Shaping a minibinder against a Clostridioides phage protein

The target is a phage protein from Clostridioides, possibly a single domain of it: MNKIQKDKVDKYKNILKRLDNAEAYYNQLDDSKFKDIEKSSAYITLCNLIKEAGELYIELKEENIMVSRWN

The starting design is an 86-residue minibinder: DDEDEDEISRRLLRRFKKVIAGILDIMDYWAKKRGKSSKDDSKDTKKQPKMLGKIVKFFKALDKEDDEEDAEDALDKLEKLVKELQ

In silico complex, binder last:
């Protein structure tokens, strides 16, 4: 695994951590107390993280870097 | 023999791409609906947190290098939920 591929794996794992945090934050927002703007912003952040995670996973899998699960 | 494993991986990847596209479509729909709605939509409001939790769990299962069956099971559940929400 070269440095570029290792950096992608590190980025993917960072995105998963951020995704877990963003989900927790979104679930803590109360519709009645926090305006739609804050909850919509948190939701858009979740969408972007899900998209980035999916794209990186696809790239890594196509490059056959995530070895253990599929072999 | 070796090609069977590659074929399984390609099929799972195609399912994953389709599921992610469906998830993003649903999330975009809810973002637009939420911006217009002021009323309690209790069915959809409860399903959104469950879907988001399953998505996070799915990505964590894929990363943890667990049994392939666990990743497939998570994908099956996501596919079913996406179809119900579409």
């Amino acid at each position: 695994m070269n440095k570029i591929q290792k950096d992608k794996v590190d980025k993917y794992k960072n995105i998963l951590k951020r995704l877990d945090n963003a989900e927790a934050y979104y679930n803590q927002l109360d519709d009645s107390k926090f305006k739609d703007i804050e909850k919509s912003s948190a939701y858009i952040t979740l969408c972007n993280l899900i998209k980035e995670a999916g794209e990186l996973y696809i790239e890594l899998k196509e490059e056959n870097i995530m070895v253990s699960r599929w072999n | 023999d070796d090609e069977d494993e590659d074929e399984i991986s390609r099929r799972l990847l195609r399912r994953f791409k389709k599921v992610i596209a469906g998830i993003l479509d649903i999330m975009d729909y809810w973002a637009k609906k939420r911006g217009k709605s002021s009323k309690d939509d209790s069915k959809d409001t409860k399903k959104q947190p469950k879907m988001l939790g399953k998505i996070v769990k799915f990505f964590k299962a894929l990363d943890k290098e667990d049994d392939e069956e666990d990743a497939e099971d998570a994908l099956d559940k996501l596919e079913k939920l996406v179809k119900e929400l579409q």

The site is mostly helical. The binder's first helix lies along target residues from Tyr43 to Glu62, while its second reaches target Leu16, Leu19, Glu23 and Tyr26. All structures and binding effects here are computational estimates that only experiments could confirm. Each trial makes replacements in the binder and is compared with the running best.

What does R34Y do in the first helix? Result: Predicted affinity is about the same, and the starting design stays. Binder Arg34 forms a salt bridge with target Asp31 and touches Lys39. Tyrosine instead hydrogen-bonds to target Tyr26 and rests on Ser40, apparently an even trade.

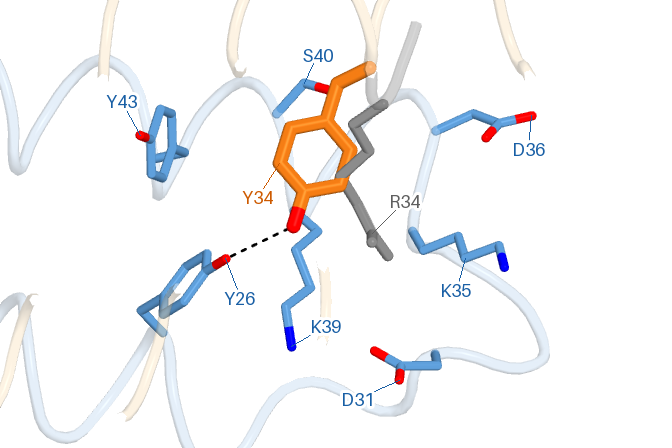
R34Y near target Tyr26, Asp31, Lys39 and Ser40, with the old side chain gray, the new one orange and target residues blue. Each close-up shows one of several predicted models, with close polar atoms joined by dashes; the text counts only contacts that most of the models share.

How does I20L/S42D/K64D fare? Result: The modelled interaction gets stronger, and all three are carried forward. Binder Leu20 settles on target Gly54, whereas isoleucine had no steady partner. Glycine leaves room that leucine may fill well. Neither new aspartate makes a lasting contact, and the salt bridge to target Asp31 disappears. Leucine is a plausible contributor, but its effect is not isolated.

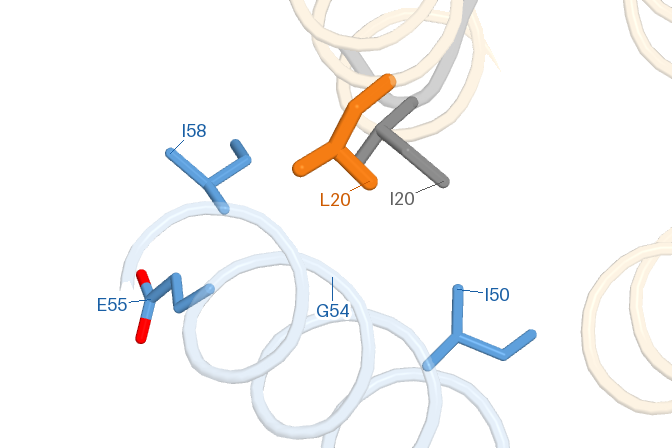
I20L beside target Ile50, Gly54, Glu55 and Ile58.

What about L52R, in the second helix? Result: It is expected to hurt badly and is dropped. Binder Leu52 lies against target Tyr26 and Leu46, while the arginine variant has no reliable placement. A long, charged side chain probably suits this greasy patch poorly.

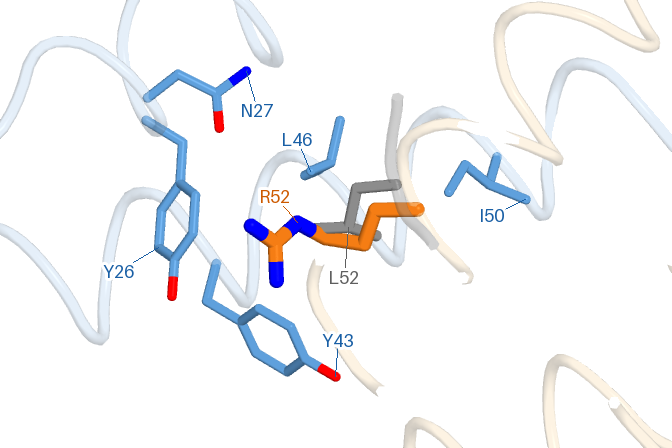
L52R with target Tyr26, Tyr43 and Leu46.

What follows from M27L/T45A? Result: The predicted effect is positive, and the pair joins the running best. Like methionine, binder Leu27 touches target Cys47 and Ile50 and makes a backbone hydrogen bond to Tyr43, but it also packs against that tyrosine. Binder residue 45 only grazes target Asp31 either way. A snugger fit at 27 may explain the gain, though alanine could contribute.

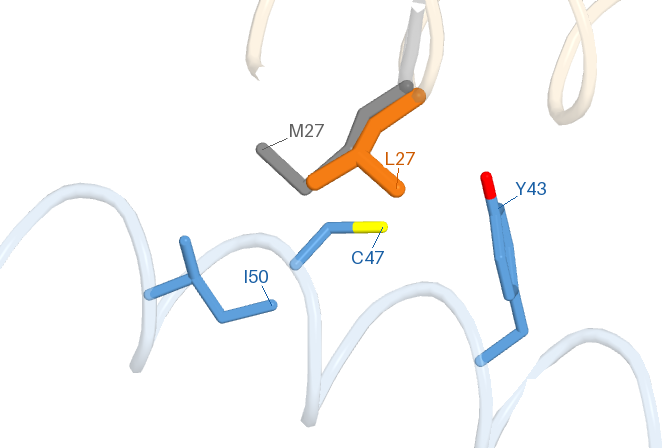
M27L against target Tyr43, Cys47 and Ile50.

How does the binder take F59V/L62Y? Result: The pair is predicted to be very damaging and is discarded. Binder Phe59 spans target Leu16, Leu19, Ala53 and Gly54, and binder Leu62 meets Tyr57. The variant's position is uncertain. Valine may leave a hollow or tyrosine may crowd its neighbours.

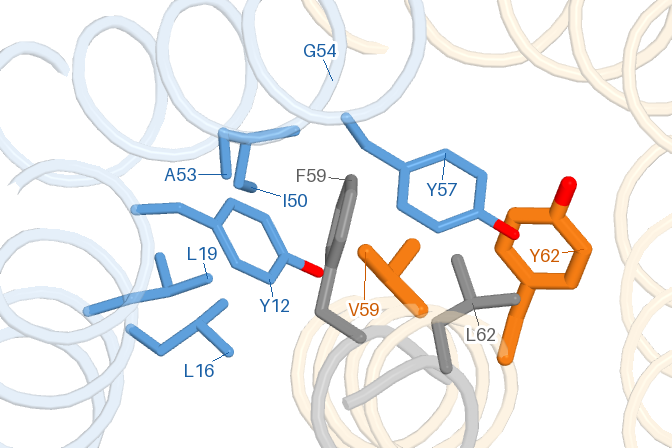
F59V/L62Y laid onto the earlier pose, near target Leu16, Leu19, Ala53, Gly54 and Tyr57.

And L27I/F59A? Result: Predicted affinity is much lower, so neither is kept, and no dependable complex emerges. Alanine removes the binder ring covering target Ala53 and Gly54, while isoleucine reshapes the side chain facing target Cys47 and Ile50. Either could be responsible.

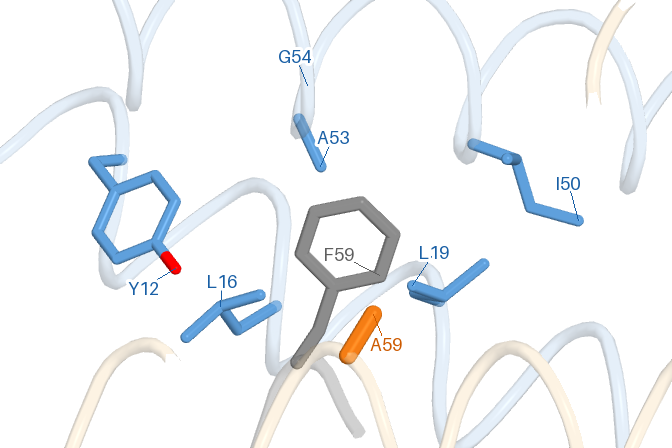
F59A laid onto the earlier pose, by target Leu16, Leu19, Ala53 and Gly54.

What happens with L13P/L52V? Result: The pair is predicted to be tolerated, without displacing the running best. Binder Pro13 keeps target Lys61 but loses Ile58. Binder Val52 keeps target Leu46 and exchanges Tyr26 and Tyr43 for Glu23. A smaller aliphatic residue seems acceptable at 52. The contacts do not explain why proline, usually disruptive in a helix, costs so little.

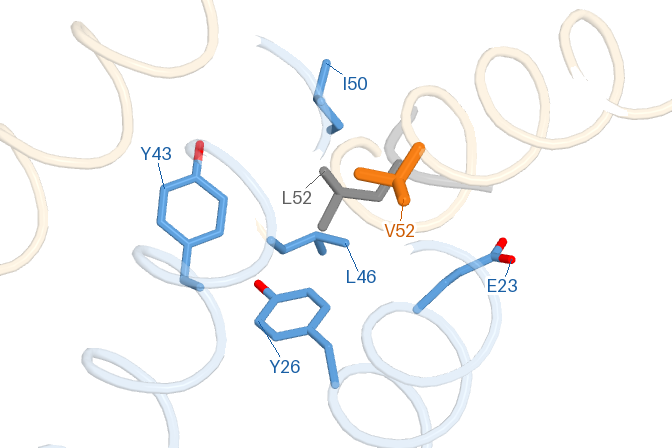
L52V among target Glu23, Tyr26, Tyr43 and Leu46.

Where does L20I/L27A lead? Result: The modelled interaction gets far weaker, with no trustworthy pose, and both are rejected. Isoleucine restores the starting residue at binder position 20, which had no steady hold on target Gly54. Alanine is probably too short to fill Leu27's place against target Tyr43, Cys47 and Ile50, but the two effects cannot be separated.

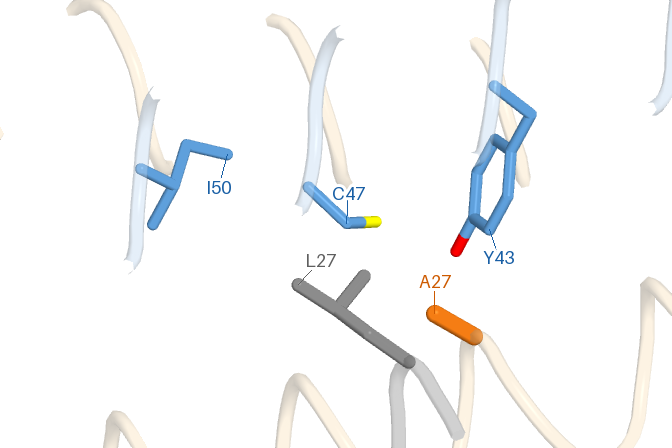
L27A facing target Tyr43, Cys47 and Ile50.

What comes of V56I/D63V? Result: The pair is expected to help and is carried forward. The pose shifts. Binder residue 56 leaves target Leu19, keeps Glu23 and reaches Leu46 and Ile50. Binder residue 63 gives up target Leu16 and a salt bridge with Lys13 to lie on Tyr57. Salt bridges form between binder Lys60 and target Glu23, and between binder Asp64 and target Arg69, while some contacts elsewhere lapse. The gain may belong to the whole rearrangement.

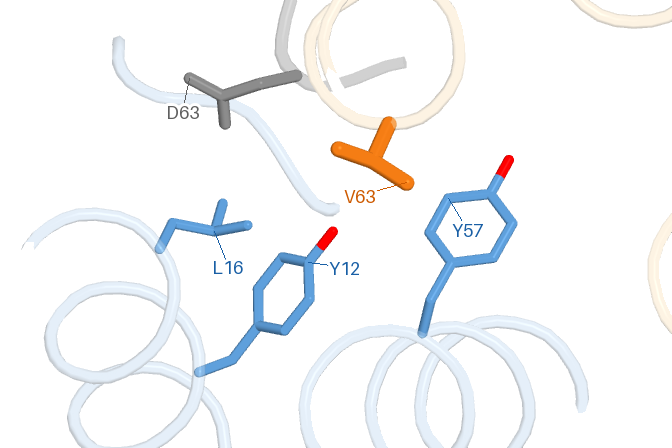
D63V near target Tyr12, Leu16 and Tyr57, with the old binder laid onto the new pose.

How does L20M/K60M/V63F compare? Result: Predicted affinity is lower, and the running best stands. Binder Met20 adds target Ile50 and Lys51, and binder Phe63 spreads across Leu16, Leu19, Ala53, Gly54 and Tyr57. However, Met60 forfeits lysine's salt bridges with target Asp20 and Glu23, and binder Phe59 loses Leu19 and Ala53. The added bulk may displace packing that was already useful.

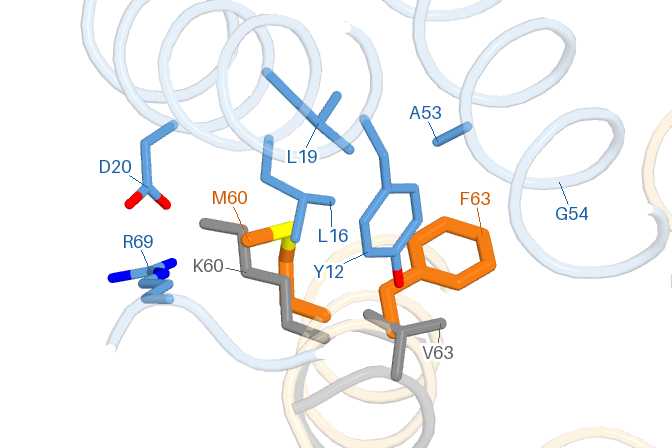
V63F and K60M near target Leu16, Leu19, Asp20, Ala53 and Gly54.

What is the effect of W30M/K60E? Result: The predicted effect is strongly negative, and both are set aside. Binder Met30 packs against target Tyr43, which tryptophan only brushed. Binder Glu60 gains a salt bridge with target Arg69 but sits near Asp20 and Glu23, the acids that lysine paired with. Repulsion is a likely cause, though the loss of tryptophan may matter too.

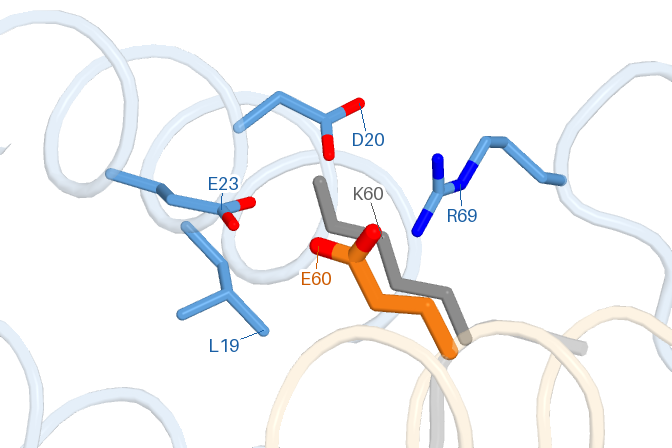
K60E among target Leu19, Asp20, Glu23 and Arg69.

What does L52P do? Result: It is predicted to be highly damaging and is not kept. Binder Pro52 touches target Tyr26 and Tyr43 just as leucine does, so contacts do not explain the drop. Proline lacks a backbone NH and may strain this part of the second helix.

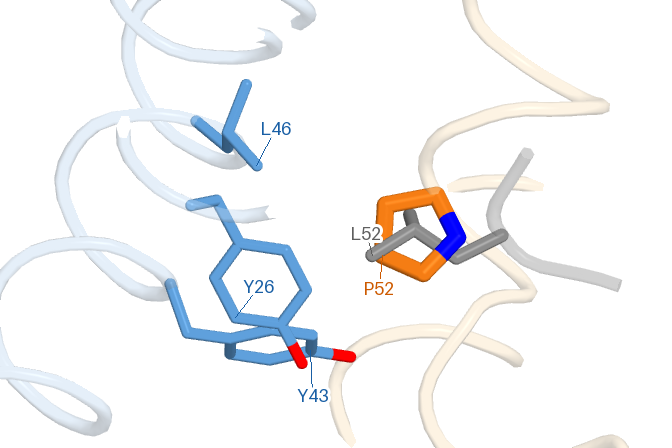
L52P beside target Tyr26, Tyr43 and Leu46.

And F16R/D66M? Result: The modelled interaction weakens sharply, so the pair is dropped, and its binding arrangement is unresolved. Binder Phe16 covers target Gly54, Tyr57 and Ile58, a largely nonpolar surface that probably disfavors arginine. Binder Asp66, in a loop, touches target Met66 and hydrogen-bonds to Ser68, so replacing it could also be costly.

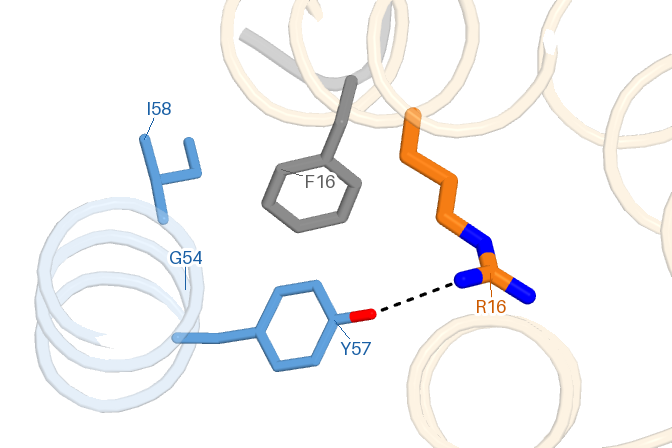
F16R facing target Gly54, Tyr57 and Ile58.

What does L27I do by itself? Result: It is expected to hurt greatly, and leucine stays. Binder Ile27 keeps the backbone hydrogen bond to target Tyr43 and touches that residue and Cys47, but loses Ile50. Binder Leu62 also parts from target Tyr57. Methionine and leucine both reach Ile50, suggesting that position 27 needs length without a branch next to the backbone.

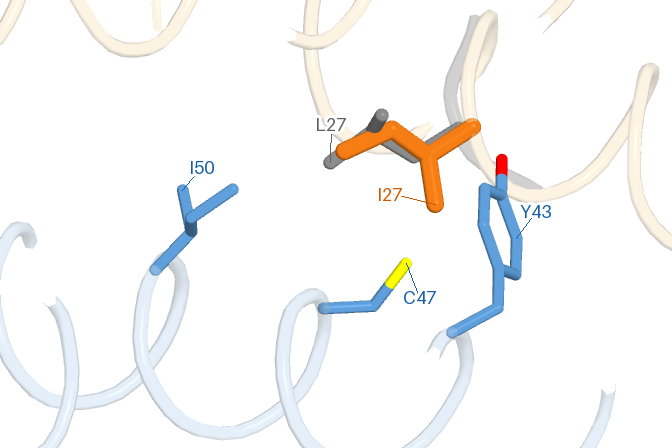
L27I with target Tyr43, Cys47 and Ile50.

How does F16I/G53L/V63K turn out? Result: Predicted affinity falls steeply, and none is retained. The variant cannot be placed with confidence. The binder loses its ring over target Gly54, Tyr57 and Ile58, gains bulk where its Gly53 had no steady contact, and swaps the valine on target Tyr57 for a charged residue. Any of these could spoil the fit.

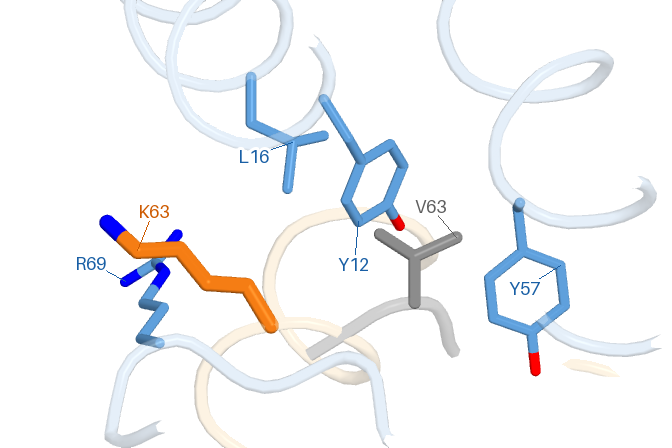
V63K laid onto the earlier pose, near target Tyr12, Leu16, Tyr57 and Arg69.

What about Q48E/K60A? Result: The predicted effect is negative, leaving the running best in place. Binder Glu48 gains a contact with target Tyr43, but binder Ala60 loses the salt bridges to Asp20 and Glu23. Every variant lacking Lys60 has fared worse, which suggests its charge matters, although each carried other replacements.

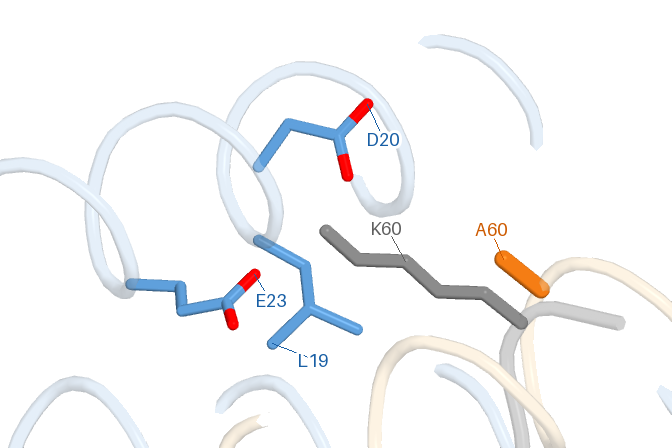
K60A opposite target Leu19, Asp20 and Glu23.

What happens with L52Y/F59Y? Result: The pair is expected to hurt severely and is rejected, with no credible pose to inspect. Tyrosine at binder position 52 may be too bulky beside target Tyr26 and Tyr43. At 59 it may push a hydroxyl into the nonpolar patch around target Leu19, Ala53 and Gly54.

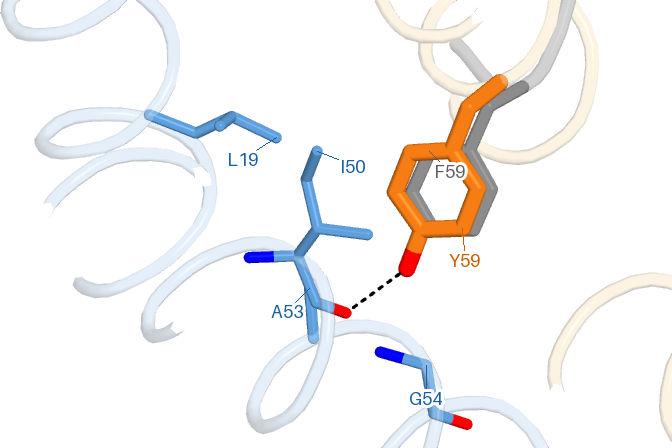
F59Y by target Leu19, Ile50, Ala53 and Gly54.

How does R34L fare? Result: The modelled interaction gets much stronger, and this becomes the running best. Binder Arg34 by now touches only target Tyr43, while leucine nestles among target Phe34, Lys35, Ser40 and Tyr43. Binder Lys33 and Lys36 gain backbone hydrogen bonds to target Lys35, and binder Asp41 packs against it, though binder Leu62 leaves target Tyr57. A compact nonpolar side chain seems to let the target's loop close in. The larger tyrosine, tried in the starting design, reached neither target Phe34 nor Lys35.

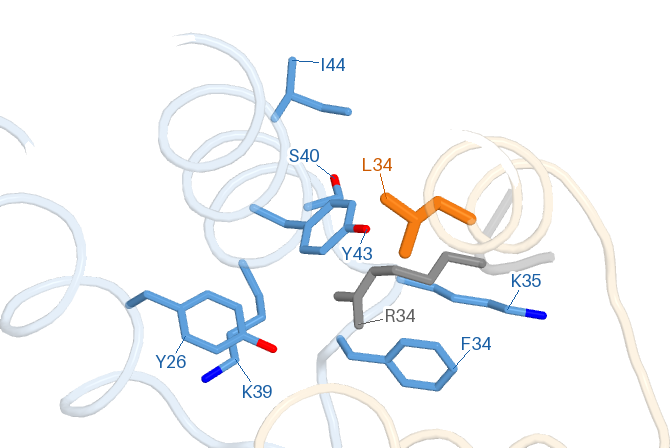
R34L among target Phe34, Lys35, Ser40 and Tyr43.

The overall best carries I20L/M27L/R34L/S42D/T45A/V56I/D63V/K64D. Its interface is confidently modelled, and its predicted affinity is far higher than at the start: DDEDEDEISRRLLRRFKKVLAGILDILDYWAKKLGKSSKDDDKDAKKQPKMLGKIIKFFKALVDEDDEEDAEDALDKLEKLVKELQ

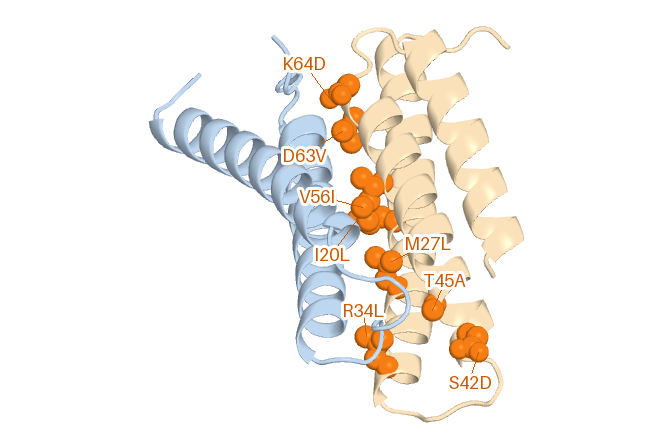
The whole final complex, with the target pale blue, the binder pale orange and side chains that differ from the start as orange spheres.

For this target, the predictions favor closely fitted nonpolar side chains along both helices. The clearest single-replacement evidence supports leucine at binder position 34, against the target's Phe34 and Lys35 loop; leucine at 27, on target Tyr43, Cys47 and Ile50; and an aliphatic residue such as leucine at 52, by target Tyr26 and Leu46. Combined replacements suggest keeping binder Phe16, Leu20 and Phe59 around target Gly54, binder Ile56 on target Leu46 and Ile50, and binder Val63 on target Tyr57.

Around this core, the models favor complementary charges, chiefly binder Lys60 facing target Asp20 and Glu23, with further salt bridges from binder Lys17, Asp41 and Asp64 to target Glu62, Lys35 and Arg69, respectively. They argue against isoleucine at 27 and arginine or proline at 52. Less directly, they discourage shrinking residue 27, replacing either phenylalanine, putting an acid at 60, or adding bulk that crowds existing contacts.